# Editing a minibinder against a DUF302 protein

The target is a DUF302 domain-containing protein from Pseudomonadota.

Target sequence: MTFRDDNGGFAFACNDAKFSVCVSTWNTRLSQLGKMDGCLRIMTHHLPNLDYIAKIINKRPIDIFIIANEDARDNAQMLKNKFPNVHIALHPNMNAKVVLIAPETVWVSSSDFGKTKMLESTIGLHSKMAHDKALKSLFQKEWSKSTELEKA

Starting binder: SSSEILKKIFKTMKQLSQIFRGDDDDKESYKLLKWIFEQMLKQLDKKGVDKEEVKKLMKKFEKLLKEMEKKS

The predicted pose of the binder on its target:
Amino acid sequence: MTFRDDNGGFAFACNDAKFSVCVSTWNTRLSQLGKMDGCLRIMTHHLPNLDYIAKIINKRPIDIFIIANEDARDNAQMLKNKFPNVHIALHPNMNAKVVLIAPETVWVSSSDFGKTKMLESTIGLHSKMAHDKALKSLFQKEWSKSTELEKA
Amino acid sequence: SSSEILKKIFKTMKQLSQIFRGDDDDKESYKLLKWIFEQMLKQLDKKGVDKEEVKKLMKKFEKLLKEMEKKS
Repeated sequence: MTFRDDNGGFAFACNDAKFSVCVSTWNTRLSQLGKMDGCLRIMTHHLPNLDYIAKIINKRPIDIFIIANEDARDNAQMLKNKFPNVHIALHPNMNAKVVLIAPETVWVSSSDFGKTKMLESTIGLHSKMAHDKALKSLFQKEWSKSTELEKA
Repeated sequence: SSSEILKKIFKTMKQLSQIFRGDDDDKESYKLLKWIFEQMLKQLDKKGVDKEEVKKLMKKFEKLLKEMEKKS
């Protein structure tokens, strides 16, 4: 499949890619989550602003896998208790800020998943190759080093 | 500030490059990453970011690309 330029937003079109510099907009990037079937996979250090995160997850509280750092244990546990069908695992060294949506969406950011007031840099891609590489060589590897939370 | 966001841009691009450095030696991945770097630099220039700061970022990107090229 040939990628095309002109995908909208603040993007330089590298066959459906977007570059943005703005305050965190994860709610906008995932605004259509409720209409998507693809598995959502998140790598983040912290989970800032649980109410904000909960509004995103409420759109589709299934088929979501989150790796967060051990430092985010309290927020991760509260999120797991609210959404028992979301998979959340804690990792001793997680500092990536990557969001994958099957089959081809990759977001890489300077911003943790959630809401902060800082100006952040983010790149979004539609590339099955990039998604599958990130899933296999990053997400799945780091998931295996993580400990999954249970509802408390 | 302009300097702080440029640091964040480089960190984001470094994370992206790490995705493409998996266990495959892939020229298409290198081409895509290089194209993304070039487009980002053009956008920063259009938005009036300080030219000396953009030059510093260019040098960092060139070093990153050379490291990727050596692996191939």

All structures and outcomes here are computed predictions, untested by experiment.

## Step 1: M13Q

Met13, in the binder's first helix, rests against target Ile123. How would you characterise the impact of M13Q on the bound state?

The modelled bound state is greatly destabilised. No reliable pose emerges, possibly because glutamine's polar amide suits this hydrophobic spot poorly. Met13 stays.

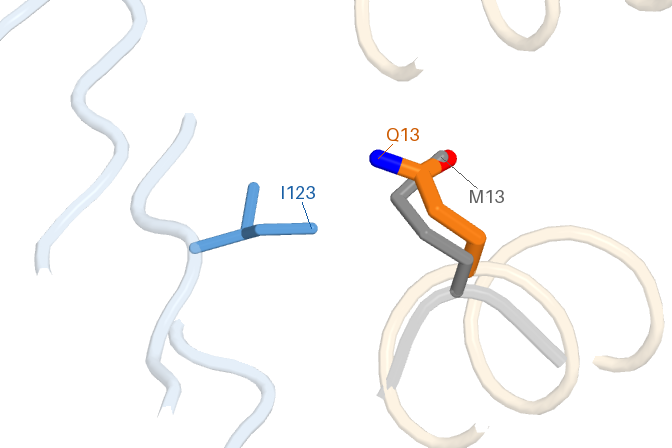
M13Q overlaid on the earlier pose near target Ile123, with the old side chain gray, the new orange and the target blue. Only one of the repeated predictions is pictured each time, with dashes for its possible hydrogen bonds; the description keeps to bonds found in a majority of the models.

## Step 2: I36V

Ile36, in the binder's second helix, touches target Leu125. How is binding affected by I36V?

Positively, by prediction, making this the best design so far. Val36 meets target Phe19 instead, and binder Ile19 gains target Lys133. The smaller hydrophobic side chain may let the helices settle more comfortably.

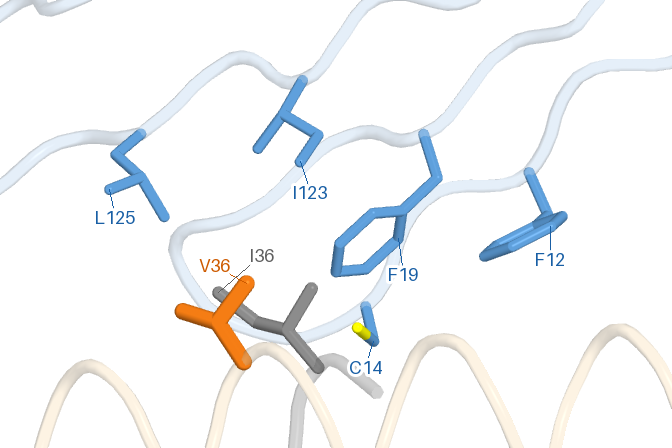
I36V with target Phe19, Ile123 and Leu125.

## Step 3: M40L/Q43L/V49I

The binder's second-helix Met40 touches target Phe19 and Ile123, while its Gln43 and loop Val49 touch target Phe12 and Phe3, respectively. Would this variant hurt the binder's grip?

Yes, predicted binding weakens sharply, and the edits are dropped. Both leucines contact only target Phe19, Ile49 has no stable partner, and binder Asp26 loses its salt bridge to target Lys133. Narrower coverage may be responsible.

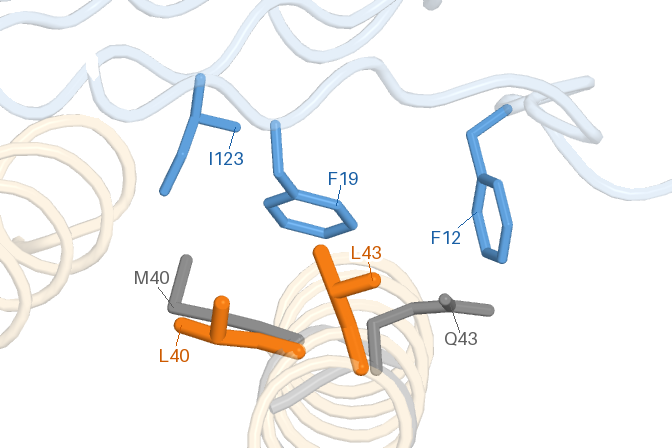
M40L/Q43L with target Phe12, Phe19 and Ile123.

## Step 4: K8E/M13V/E28W

Binder Lys8 forms a salt bridge with target Glu120 and a hydrogen bond with target Leu119's backbone. Binder Met13 grazes target Ile123, and binder Glu28 touches target Met129. What happens to the bound state?

It is strongly destabilised in the prediction, so the edits are discarded. Glu8 hydrogen-bonds to target Ser110 and Ser121, Val13 still grazes Ile123, and Trp28 adds target Ala130. Replacing a salt bridge with like charges may outweigh these gains, though no edit is isolated.

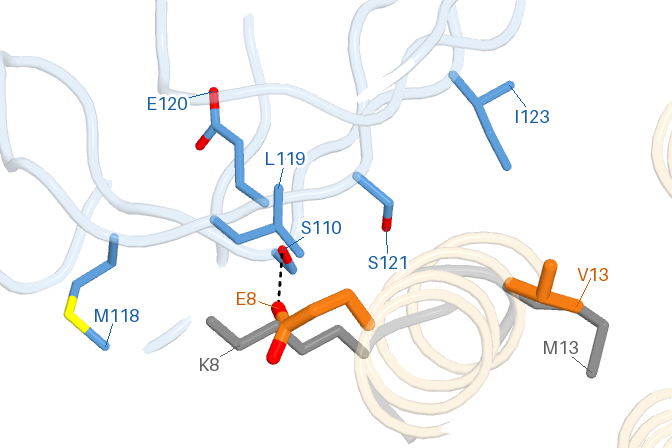
K8E/M13V with target Ser110, Glu120 and Ile123.

## Step 5: T12Y/Q15L/K47H

Binder Thr12 hydrogen-bonds to the target backbone at Ser110 and Ser121, as binder Gln15 does at Lys97 and Ser109. Binder Lys47 contacts target Asp5 and Phe10. How is binding affected?

Very negatively, the prediction suggests, and nothing is kept. The binder finds no dependable placement. Tyrosine may be too bulky, and leucine cannot make glutamine's side-chain hydrogen bonds.

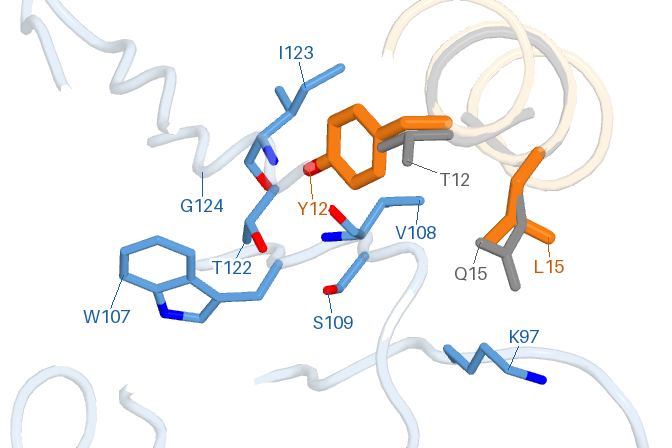
T12Y/Q15L on the earlier pose, with target Lys97, Val108 and Ser109.

## Step 6: Q15E/I19Q/L44M

Near Gln15 and its bonds to the target backbone, binder Ile19 lies against target Lys133 and Ala134. Binder Leu44 touches target Phe3. Would these edits loosen the grip?

Yes, binding is expected to be far weaker, and they are set aside. Without a trustworthy pose the cause is uncertain, but glutamate lacks glutamine's hydrogen-bond donor, and Gln19 makes a hydrophobic contact polar.

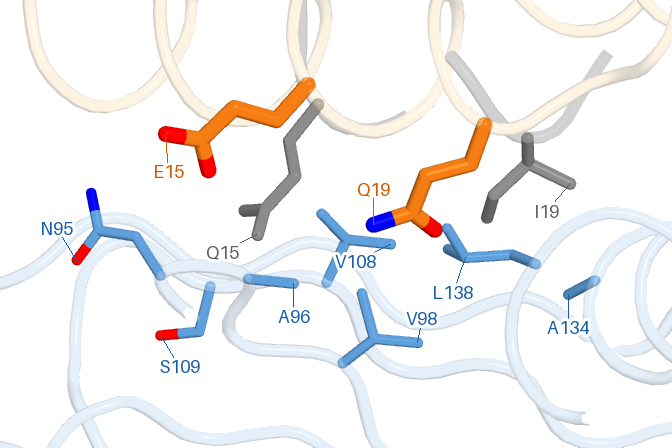
Q15E/I19Q on the earlier pose, with target Val98, Ser109 and Ala134.

## Step 7: K8N/I9M/G48S

Binder Lys8 pairs with target Glu120, binder Ile9 touches target Val21, and the binder's loop Gly48 has no regular partner. How would you characterise the impact on the bound state?

The computed complex is much less stable, so the edits go. Its pose is unresolved. Losing lysine's charge and reach could matter, as could losing glycine's flexibility.

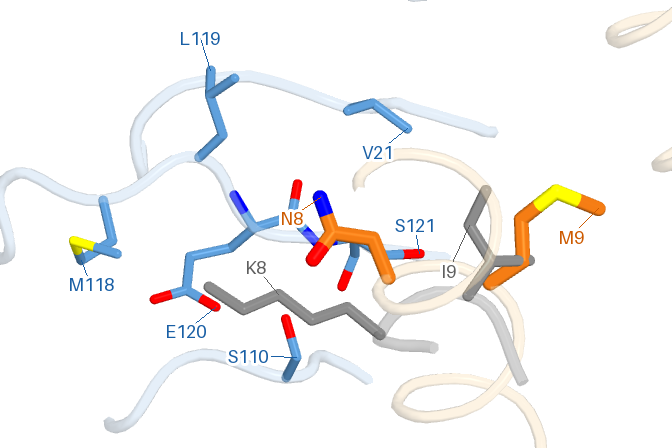
K8N/I9M on the earlier pose, with target Val21, Leu119 and Glu120.

## Step 8: V36A

Binder Val36 sits against target Phe19. How does V36A affect binding?

Negatively, as modelled, so Val36 stays. Alanine only brushes target Ile123, and binder Asp23 loses its salt bridge to target Lys133. Since valine outperforms both isoleucine and alanine, this site seems to prefer an intermediate size.

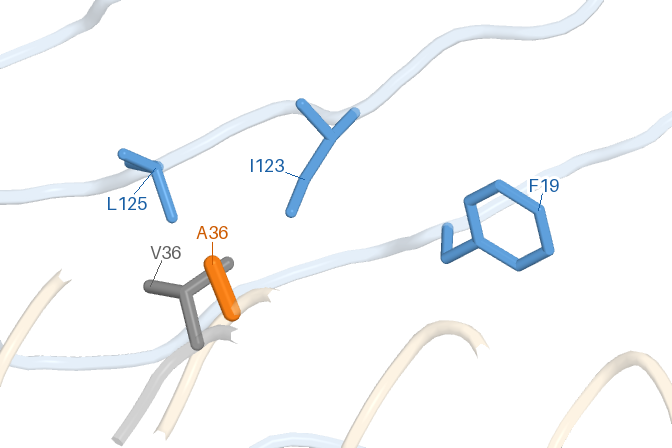
V36A with target Phe19, Ile123 and Leu125.

## Step 9: Q15V

Besides bonding to the target backbone, binder Gln15 lies against target Ala96, Lys97, Val98 and Val108. Would Q15V hurt the grip?

Yes, predicted binding falls steeply, and Gln15 is retained. Valine keeps only target Val108, and binder Thr12 loses its bond to target Ser121. This lone edit suggests that glutamine's reach and amide matter, although valine also suits helices less well.

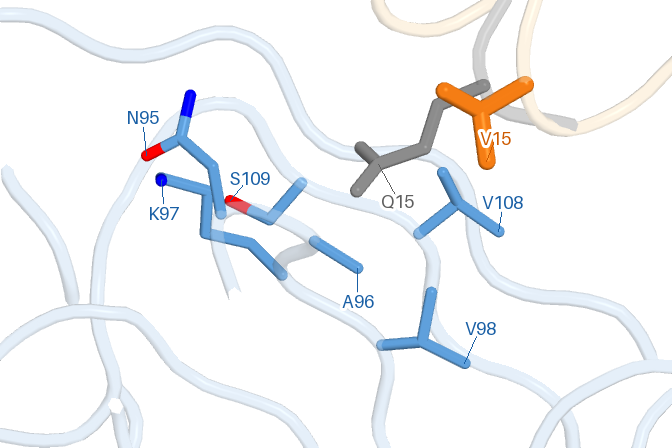
Q15V with target Lys97, Val108 and Ser109.

## Step 10: S29D/Q43H/L44F

In the binder's second helix, Ser29 skims target Met129 and Lys133, Gln43 touches target Phe12, and Leu44 touches target Phe3. How does the bound state respond?

It is predicted to be heavily destabilised, and the edits are abandoned. Aspartate might seem a natural partner for Lys133, but there is no credible pose whose contacts could explain the result.

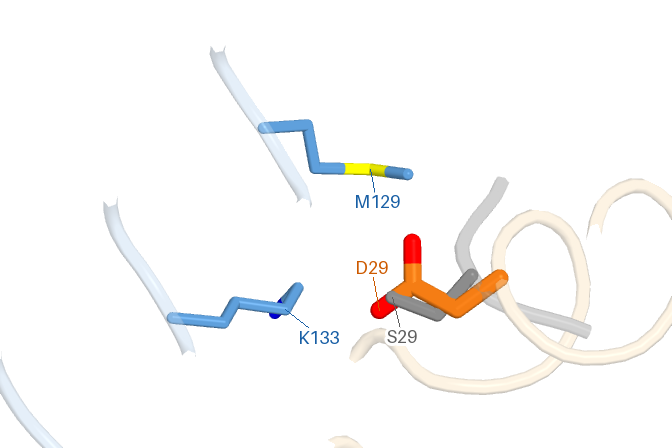
S29D on the earlier pose, with target Met129 and Lys133.

## Step 11: I5L/F20W/L44A

Binder Ile5 touches target Val21 and Leu119 and shares target Phe3 with binder Leu44. Binder Phe20 meets target Ala130 and Lys133. How is binding affected?

Very negatively in the model, so none is adopted. The binder's placement becomes uncertain. Tryptophan may crowd the target helix while alanine removes packing, but their effects cannot be separated.

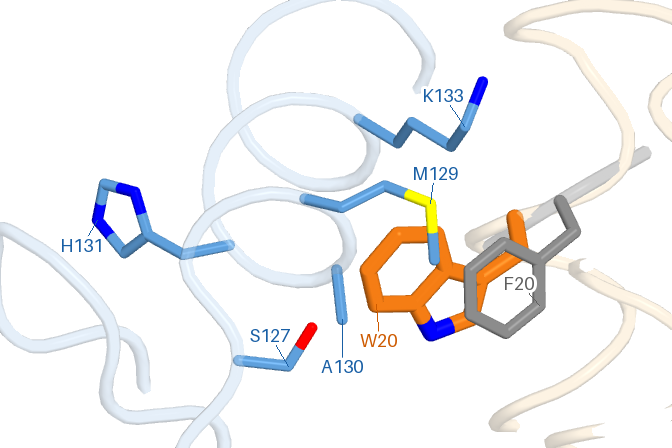
F20W on the earlier pose, with target Met129, Ala130 and Lys133.

## Step 12: F20L

Phe20, in the binder's first helix, leans on target Ala130 and Lys133. Would F20L hurt the grip?

No, it improves predicted binding and joins I36V in the best design so far. Leu20 contacts target Met129 and Ala130, while its backbone and binder Ser29 both hydrogen-bond to target Lys133. Some other contacts lapse, but leucine probably fits this helix better than an aromatic ring does.

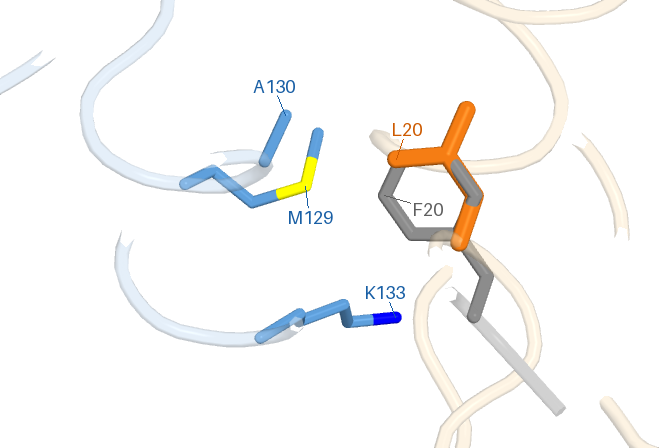
F20L with target Met129, Ala130 and Lys133.

## Step 13: E28S/L32A/D50P

The binder's second helix meets target Met129 through Leu32 and, marginally, Glu28. Its loop Asp50 makes no lasting contact. What is the impact on the bound state?

The modelled complex is severely destabilised, and the edits are dropped. Ser28 still skims Met129, but Ala32 disengages, and binder Val36 and Gln39 lose target Phe19. Leucine may help seat this helix, though proline could also disturb the loop.

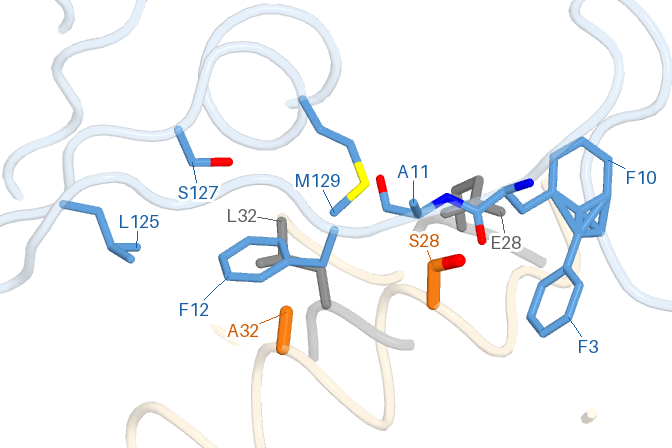
E28S/L32A with target Leu125, Ser127 and Met129.

## Step 14: Q39M/M40V/K47M

Along the binder's second helix, Gln39 touches target Cys14 and Phe19, Met40 touches target Phe12 and Phe19, and Lys47 touches target Phe10. How is binding affected?

Positively, by prediction, and all three enter the best design so far. Met39 contacts target Phe12 and Phe19, Val40 keeps Phe19, and Met47 keeps Phe10. Nonpolar side chains plausibly suit this aromatic patch, but no single edit can take the credit.

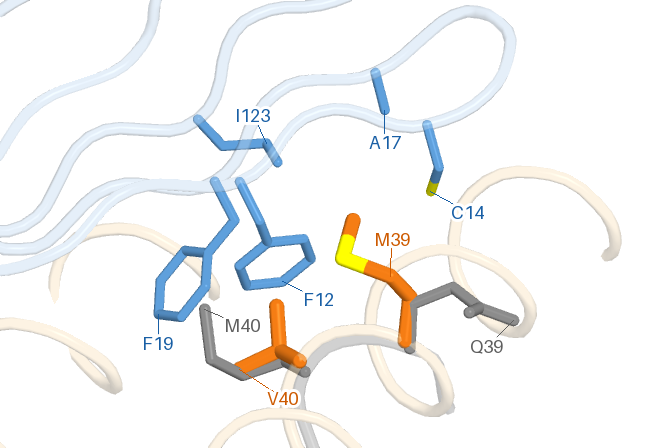
Q39M/M40V with target Phe12, Cys14 and Phe19.

## Step 15: T12I/Q43G/K46E

Binder Thr12 bonds to the backbone of target Ser110 and Ser121, binder Gln43 touches target Phe12, and binder Lys46 has no consistent partner. Would this variant hurt the grip?

No, predicted binding holds about steady, and the best design so far is unchanged. Ile12 loses the hydrogen bonds but covers much the same surface. Gly43 makes only faint contacts, while Glu46 reaches target Phe12. New packing may offset the losses.

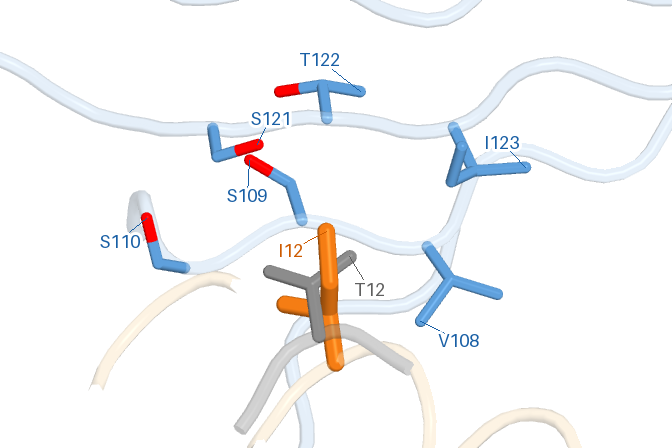
T12I with target Ser109, Ser110, Ser121 and Thr122.

## Step 16: K46E

Lys46, in the binder's second helix, makes no persistent target contact. How would you characterise the impact of K46E alone?

The computed bound state is essentially unaltered, and Lys46 stays. Glu46 also lacks a partner here, which probably explains why reversing the charge matters little.

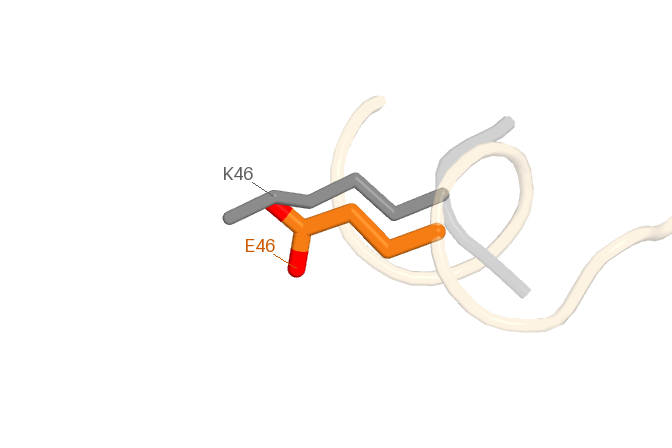
K46E, with no target residue near enough to draw.

## What this target wants from a binder

The best design overall carries F20L/I36V/Q39M/M40V/K47M and is predicted to bind far better than the starting binder.

Final sequence: SSSEILKKIFKTMKQLSQILRGDDDDKESYKLLKWVFEMVLKQLDKMGVDKEEVKKLMKKFEKLLKEMEKKS

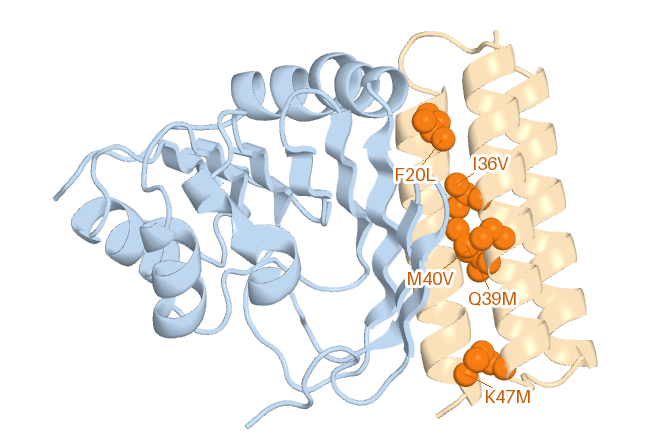
The final complex, with the target pale blue, the binder pale orange and the edited side chains as orange spheres.

On the binder's first helix, the predictions favour glutamine at 15, bonding to the backbone of target Lys97 and Ser109, and methionine at 13, against target Phe19 and Ile123. Leucine is preferred to phenylalanine at 20, beside target Ala130. Grouped edits more tentatively support keeping binder Lys8 and Ile19, with a compact, branched residue at 12.

On the second helix, they favour valine at 36 and, as a set, Met39, Val40 and Met47 over the target's Phe10, Phe12 and Phe19. Binder Leu32 may be worth preserving, while position 46 accepts either charge.

The clearest changes to avoid are glutamine at 13, valine at 15 and alanine at 36. Large aromatics at 12 or 20 also accompany much weaker predicted binding, though tyrosine and tryptophan appear there only alongside other edits.